# Fitting a nanobody to the toxin CcdB

This site on the Caulobacteraceae toxin CcdB posed a problem of mixed chemistry. Flexible arginine and lysine side chains lay among glutamates, exposed backbone and small nonpolar patches, and a binder had to compensate each polar group it covered for the loss of water.

Target sequence: MIRQYDVFNNPGASTRAKVPYVVVLQSHLFEALPTVVIAPLMRLEQSARASKVLVEVEFAGEGLVVNAAFLSHIEHRELGRSRGSLAAYEDDIRRAIDRLFTGF

Starting nanobody sequence: QVQLQESGGGLVQAGGSLRLSCAASGTDVSKNYMGWYRQAPGKQREWVAGIDSDGIKTYADFVKGRFTISRDNAKNTVFLQMNSLKPEDTAVYYCNRQDDSPDDEDDPWGKGTQVTVSS

Folding the sequences together gives this model.
């Protein structure tokens, strides 16, 4: 079962160097859908630190950024094993998503 | 089991050079994405450079052409040539791999190798 804030390897090989992981943002209450909403965990860049829709996290011993502005979807079966969870960052991620959609 | 051992760090004056080595066993560096990372005191570990199985090299923006990642497939070793070193480059440097399969387990981080750049 895939849960909200579960983290997976980025299945897209061409972007994996700069985007090593993706995080599930969709509630597990919608697990019957064939797709799941995700955001990228991106490598840190000097110019990206202060945006209100970016969330700095630590995952797998590496500092990364959840980019809530780059939402996409993927078929459930394309995700491998969960590599862990960003549930500890739930409040920060929720605020970033809320800011994206409401402007506040 | 995958084992990665970093070496080649040390104390160097600003503007100097160092070459870091990552000797691998239990995995083939030529068939994996291999990365260099660094962690300064009080900061999160950050990615520096990577080389994929096709030999494509990528670098963090702060590198600005000063570092070069490479590998020697016969020795199963990845290198980071670090030139024009700055005090800001002071950190413990680590290598690690990121597998291309969603089902592979993550490797543990090693002890790293200390790089210290004095002004």

All structures here, and all gains, losses and neutral effects, were computational estimates rather than measurements. Residues are numbered sequentially, not by an antibody scheme.

The starting nanobody engaged the target through its framework and its three binding loops, CDR1 to CDR3. A script made each candidate by editing the incumbent, the best design up to that point.

## Asp100Glu

The Asp100Glu variant was predicted to bind about as well as the starting design, which remained the incumbent. In CDR3, Asp100 had formed a salt bridge with target Arg16, whereas the longer glutamate only grazed target Arg83. Contacts with target Ala17 and Pro20 also lapsed, suggesting that none of these interactions was essential.

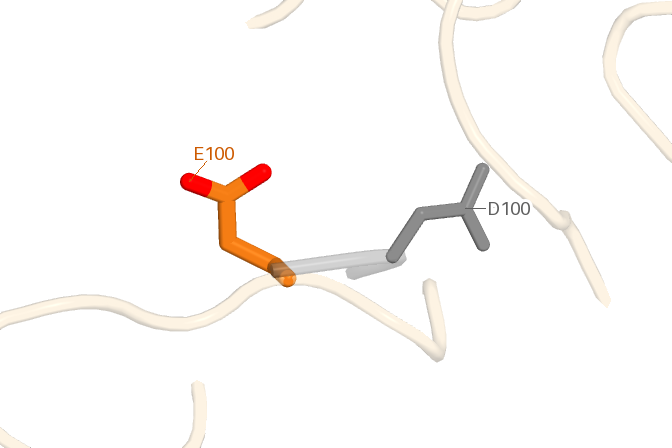
Asp100Glu, with the old binder laid onto the new pose, the old side chain gray and the new orange; target residues, blue in other views, are too distant to appear. In every panel, a dashed line is a polar contact in that particular model; only those that persist from model to model count as bonds in the text.

## Lys31Glu

In silico, Lys31Glu lowered affinity. Neither side chain at this CDR1 position touched the target steadily, yet binder Gln98 stopped packing against target Pro20, and the bridge to target Arg16 disappeared. The charge reversal may have acted indirectly on CDR3.

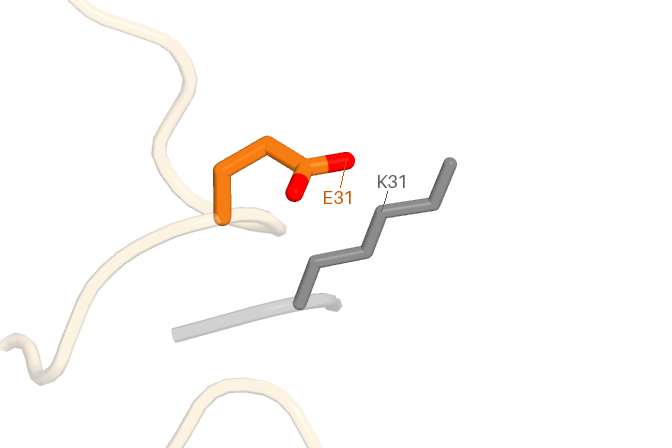
Lys31Glu, with no target residue near enough to draw.

## Ser101Tyr/Pro102Tyr

The sequence containing Ser101Tyr/Pro102Tyr bound more loosely in the model. Position 101 traded its backbone hydrogen bond to target Arg83 for packing against target Asn9 and Pro11 and a bond to the target's Glu78 backbone. Tyr102 found no lasting partner. Although binder Asp104 gained a salt bridge with target Arg81, links to target Arg16 and Ala60 were lost, so the aromatic bulk apparently disturbed more than it supplied.

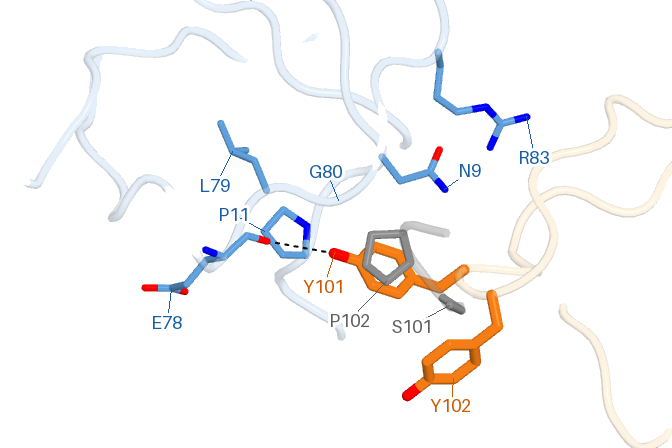
Ser101Tyr/Pro102Tyr with target Asn9, Pro11, Glu78 and Arg83.

## Tyr33Glu/Asp106Glu

The Tyr33Glu/Asp106Glu variant was predicted to bind far worse. Binder Tyr33 had rested against target Ala17, and binder Asp106 had paired with target Arg83. A charge beside alanine's methyl group may have been costly, but no reliable complex emerged to separate the edits' effects.

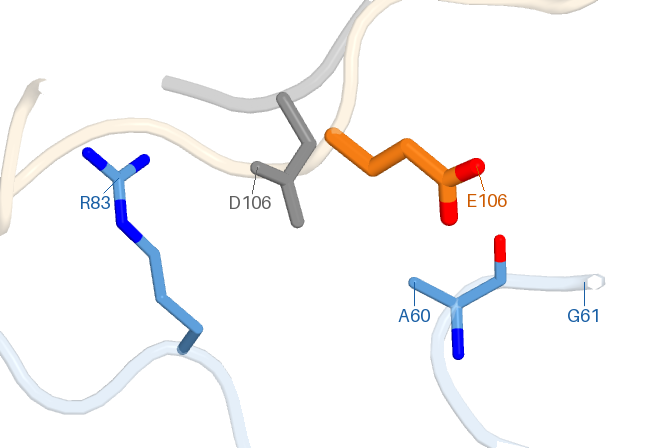
Asp106Glu laid onto the earlier pose, with target Ala60, Gly61 and Arg83.

## Tyr59Ser/Asp100Met

Tyr59Ser/Asp100Met sharply lowered computed affinity. In CDR2, Tyr59 had bonded to target Lys18 through its backbone, which serine could in principle also do. Methionine could not preserve the salt bridge to target Arg16, but that loss had been tolerated in Asp100Glu. With the new pose uncertain, the decline remained unexplained.

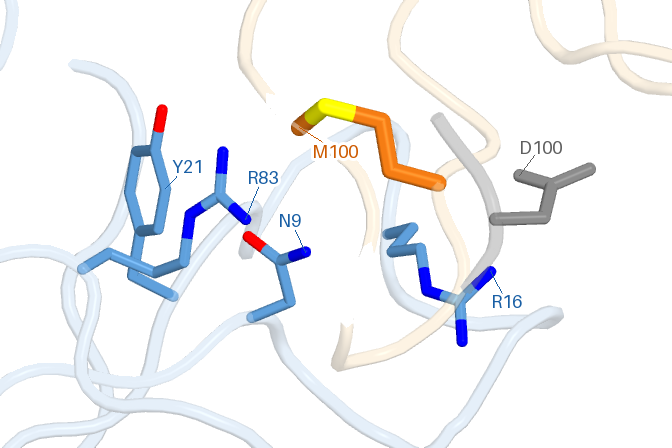
Asp100Met with target Asn9, Arg16, Tyr21 and Arg83.

## Asp103Trp/Glu105Pro

The sequence containing Asp103Trp/Glu105Pro was expected to bind much more loosely and could not be placed with confidence. Both original acids had brushed target Arg81, with Asp103 also near target Arg83. Removing their charge may have weakened a diffuse attraction, while proline may have distorted the loop.

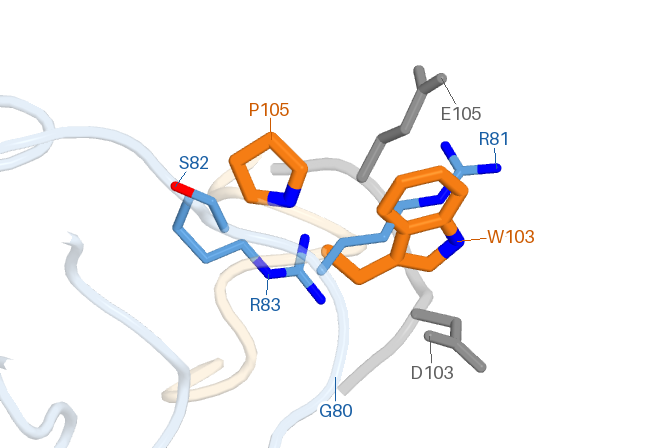
Asp103Trp/Glu105Pro laid onto the earlier pose, with target Gly80 through Arg83.

## Gln98Trp/Glu105Asp

The Gln98Trp/Glu105Asp variant bound about as well in the model and was not retained. Binder Gln98 had packed against target Pro20 and bonded to its backbone, whereas tryptophan merely skimmed target Arg16. The shorter acid at 105 lost its faint contact with target Arg81, and binder Tyr37 lost its bond to target Arg43. These contacts seemed dispensable here.

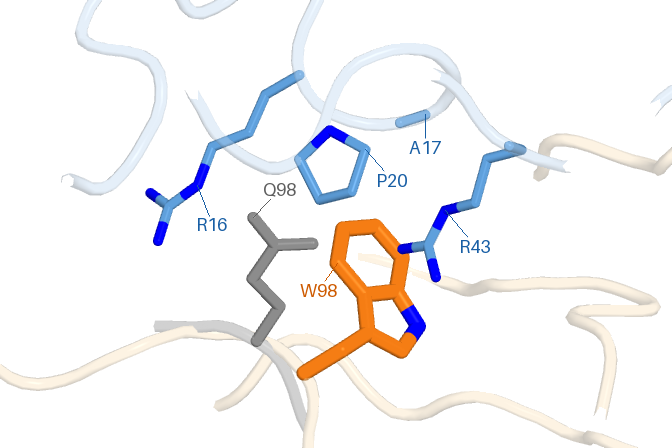
Gln98Trp with target Arg16, Ala17, Pro20 and Arg43.

## Gln98Arg/Asp106Tyr

In silico, Gln98Arg/Asp106Tyr raised affinity, and this candidate became the incumbent. Position 98 left target Pro20 to hydrogen-bond with target Tyr21. Position 106 surrendered its salt bridge, but the tyrosine bonded to target Asn9 and lay against target Tyr21, Ala60 and Arg83. An aromatic ring can cover both nonpolar surface and arginine's flat end, a plausible benefit, although neither edit was tested alone.

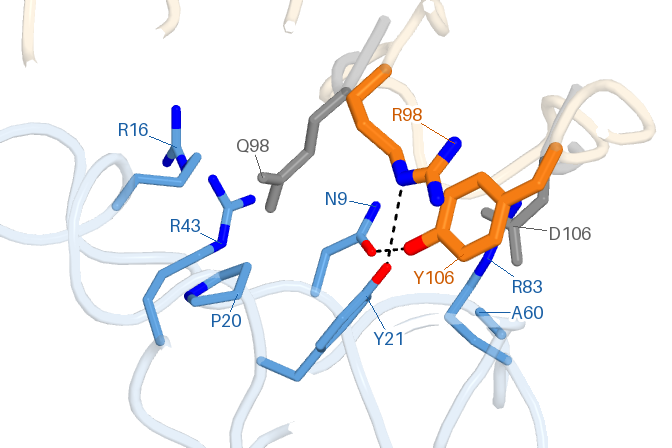
Gln98Arg/Asp106Tyr with target Asn9, Pro20, Tyr21, Ala60 and Arg83.

## Ser101Glu/Asp103Trp

The sequence containing Ser101Glu/Asp103Trp was predicted to bind far more loosely than the new incumbent. Ser101 had lightly touched target Asn9 and Arg83, but glutamate found no steady partner. Position 103 lost its backbone bond to target Arg81, and binder Pro102 came away from target Gly80, suggesting that the loop had become unseated.

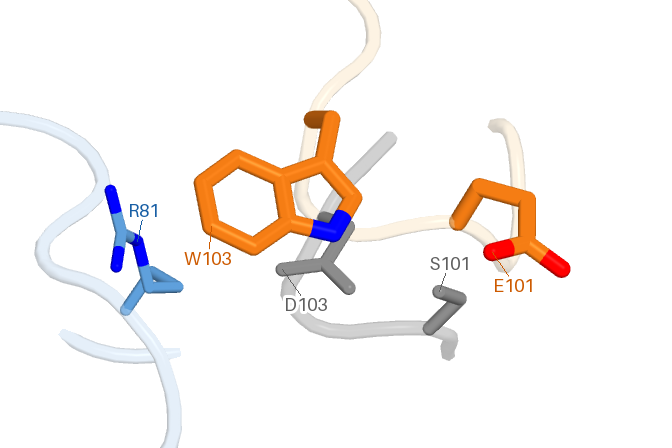
Ser101Glu/Asp103Trp with target Arg81.

## Asp100Lys/Tyr106Lys

The Asp100Lys/Tyr106Lys variant bound far worse in the calculation, which gave no dependable pose. Asp100 had only grazed target Arg16, but Tyr106 had packed broadly. Losing that ring and adding positive charge near the target's arginines could both have contributed.

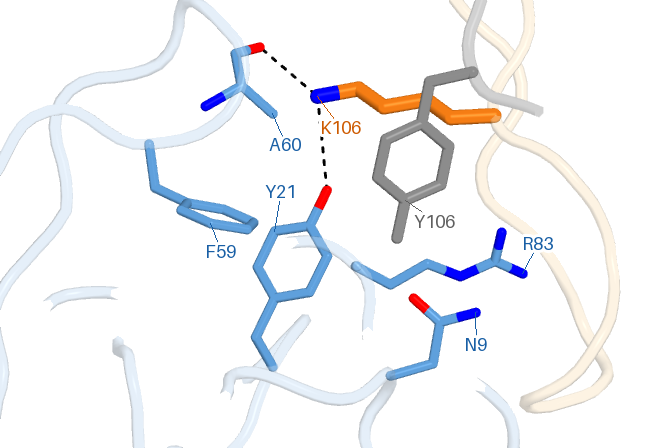
Tyr106Lys with target Asn9, Tyr21, Ala60 and Arg83.

## Thr58Trp/Asp100Trp

Thr58Trp/Asp100Trp greatly reduced predicted affinity. In CDR2, Thr58 had sat against target Ala17, while binder Asp100 lay near target Arg16. Bulky indole rings may have crowded this stretch, but the geometry was too uncertain to tell.

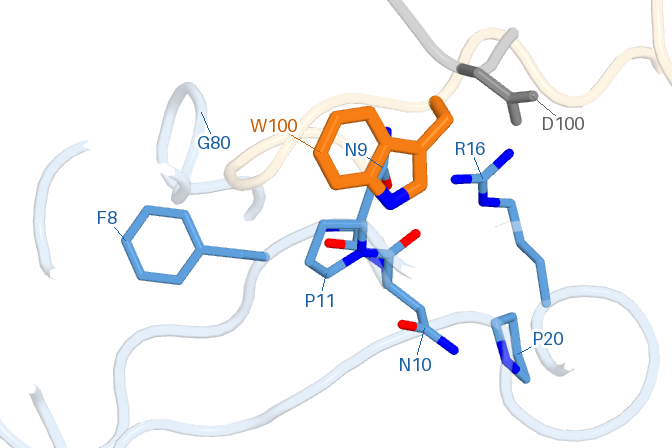
Asp100Trp laid onto the earlier pose, with target Asn9, Pro11, Arg16 and Pro20.

## Asp103Lys/Tyr106Asp

The sequence containing Asp103Lys/Tyr106Asp bound more loosely in the model. Asp106 recovered the salt bridge to target Arg83 at the expense of tyrosine's packing and hydrogen bond. Lys103 lost the backbone bond to target Arg81, and the backbones of binder Pro102 and Asp104 released target Arg83. The restored ion pair apparently could not repay these losses.

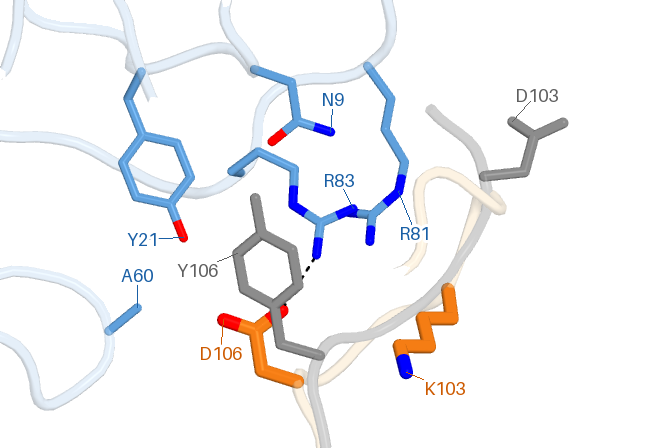
Asp103Lys/Tyr106Asp with target Asn9, Tyr21, Ala60, Arg81 and Arg83.

## Asp99Ser/Pro102Glu

The Asp99Ser/Pro102Glu variant was predicted to bind better and became the incumbent. Position 99 stayed marginal. Pro102 had packed against target Gly80 and bonded through its backbone to target Arg83. Glutamate kept the packing, hydrogen-bonded to target Asn9 and Arg81, and formed a salt bridge with Arg83. Unlike proline, it offered a carboxylate and a backbone NH, both suited to this polar patch, though the gain belonged to the edits jointly.

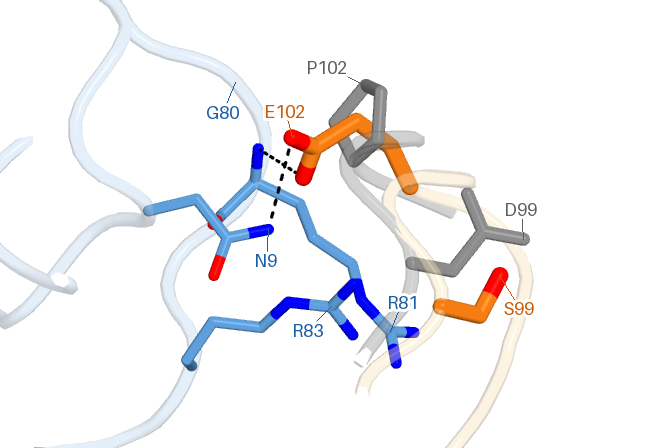
Asp99Ser/Pro102Glu with target Asn9, Gly80, Arg81 and Arg83.

## Tyr106Leu

In silico, Tyr106Leu left affinity about unchanged, and tyrosine was kept. Leucine still lay against target Arg83 but lacked the contacts with target Asn9, Tyr21 and Ala60. Nonpolar contact with the arginine therefore seemed sufficient in this background.

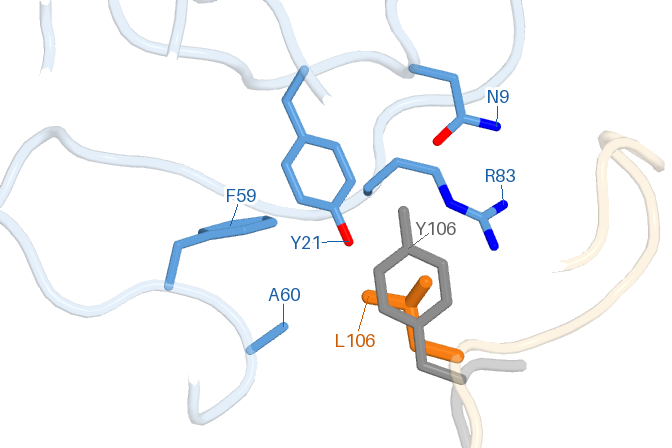
Tyr106Leu with target Asn9, Tyr21, Ala60 and Arg83.

## Arg98Met

The sequence containing Arg98Met was expected to bind much more loosely. Arg98 had by now only skimmed target Tyr21 and Ala60. Methionine packed against target Arg16 and Pro20, but binder Glu102 and Tyr106 lost their bonds to target Asn9. Arginine may thus have organized the acidic loop, a role its direct contacts concealed.

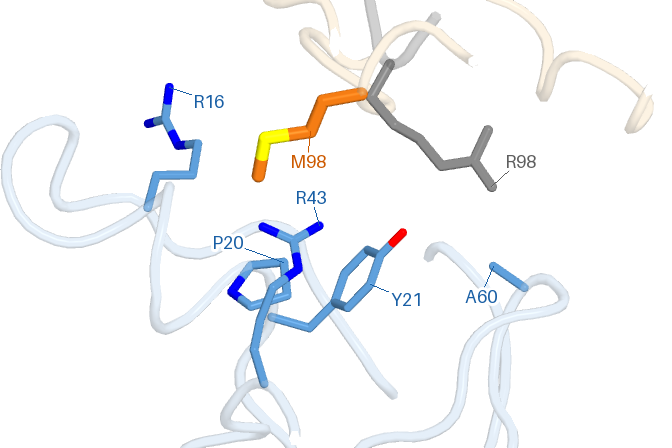
Arg98Met with target Arg16, Pro20, Tyr21 and Ala60.

## Tyr59Arg/Arg98Met

The Tyr59Arg/Arg98Met variant bound far worse in the model and had no trustworthy pose. Position 59, whose backbone had bonded to target Lys18, now carried the same charge as that partner. Because Arg98Met alone had been so damaging, any further penalty could not be distinguished.

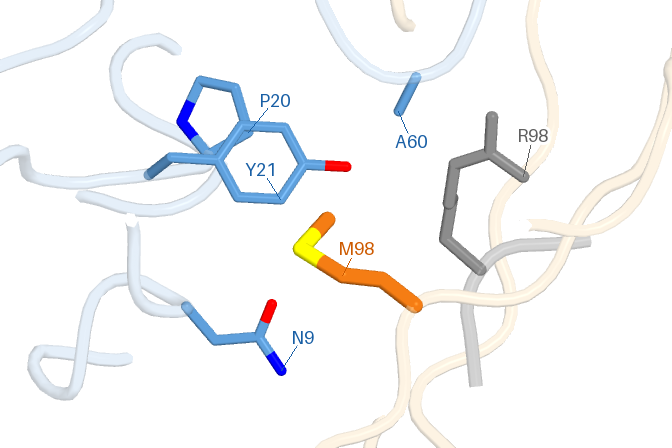
Arg98Met with target Asn9, Pro20, Tyr21 and Ala60.

## Ser99Glu

Ser99Glu made little difference to computed affinity and was not retained. A glancing contact with target Arg83 gave way to one with target Arg16. No salt bridge formed, consistent with a peripheral position.

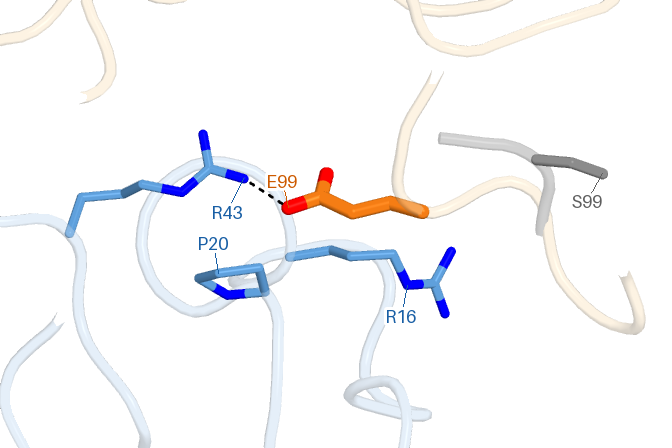
Ser99Glu, with the old binder laid onto the new pose, beside target Arg16, Pro20 and Arg43.

## Lys57Ile

The sequence containing Lys57Ile was predicted to bind more tightly and became the incumbent. Neither residue at this CDR2 position touched the target steadily, so contacts did not explain the gain. Removing a positive charge or steadying the local backbone might have helped.

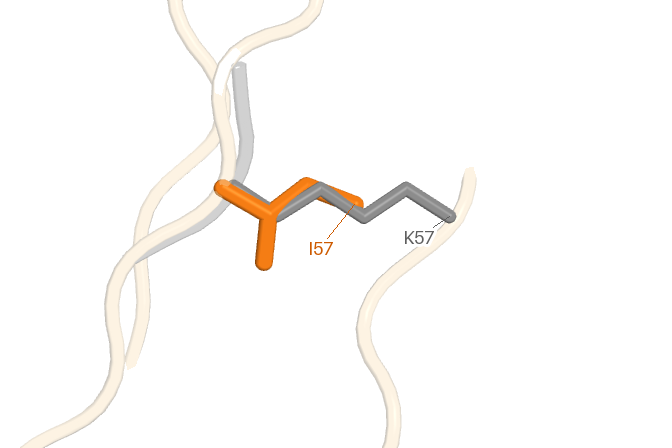
Lys57Ile, with no target residue near enough to draw.

## Arg98Asp/Asp103Ser

The Arg98Asp/Asp103Ser variant was predicted to bind far worse. Position 98 lacked steady target contact before and after, and position 103 lost only a light touch on target Arg81. Yet binder Glu102 released target Asn9 and Arg83, and binder Glu105 lost its salt bridge to Arg81. Although binder Tyr37 regained its bond to target Arg43, the pattern again suggested a disorganized CDR3.

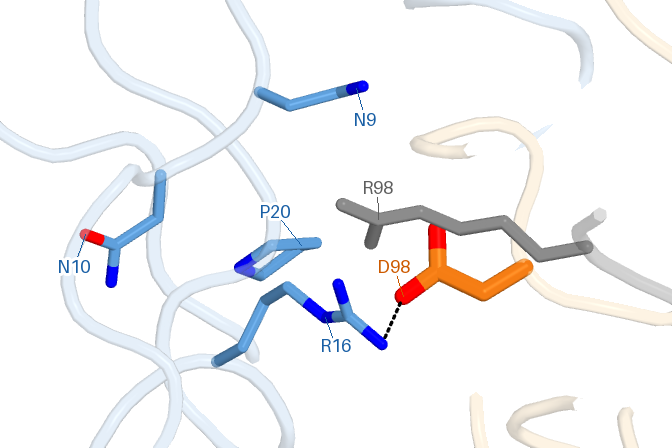
Arg98Asp with target Asn9, Asn10, Arg16 and Pro20.

## Lys57Ile/Gln98Arg/Asp99Ser/Pro102Glu/Asp106Tyr

The best design carried these five edits and was predicted to bind far better than the starting nanobody, with a confidently modelled interface.

Final sequence: QVQLQESGGGLVQAGGSLRLSCAASGTDVSKNYMGWYRQAPGKQREWVAGIDSDGIITYADFVKGRFTISRDNAKNTVFLQMNSLKPEDTAVYYCNRRSDSEDDEYDPWGKGTQVTVSS

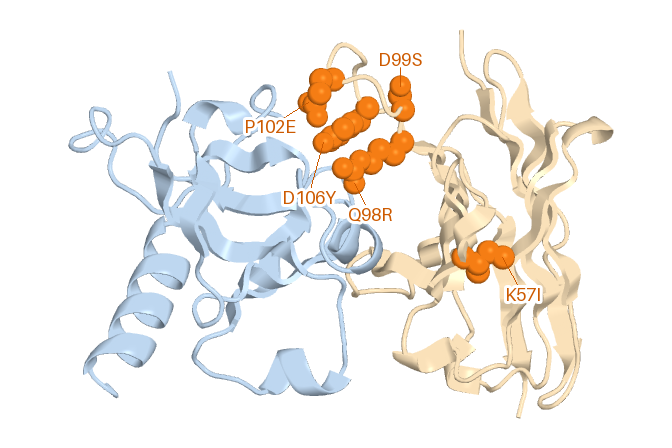
The final complex, with the target pale blue, the binder pale orange and the side chains that differ from the start as orange spheres.

## What the site favored

The predictions favored a CDR3 fitted around target Asn9, Arg81 and Arg83. Binder Glu102 and Glu105 supplied salt bridges, while the backbone at 101, 102 and 104 supplied hydrogen bonds. Binder position 106 suited a sizeable uncharged side chain, tyrosine or leucine. Arginine at 98 and isoleucine at 57 were favored despite little direct contact, and position 99 accepted serine or glutamate.

The rest of the interface relied on original residues. Binder Tyr37, Gln44, Arg45 and Trp109 met the target between Glu58 and Gly63, while binder Tyr33, Trp47, Thr58, Tyr59 and Asp61 covered target Ala17, Lys18 and Arg43.

The predictions argued against methionine at binder position 98 and glutamate at 31. They also disfavored every candidate that replaced Asp103, added lysine to CDR3 or placed aromatic bulk at positions 100 to 103, although those edits were only tested in pairs. Overall, they favored acids positioned to meet the target's arginines, nonpolar packing beside them, and a loop whose backbone stayed within bonding reach.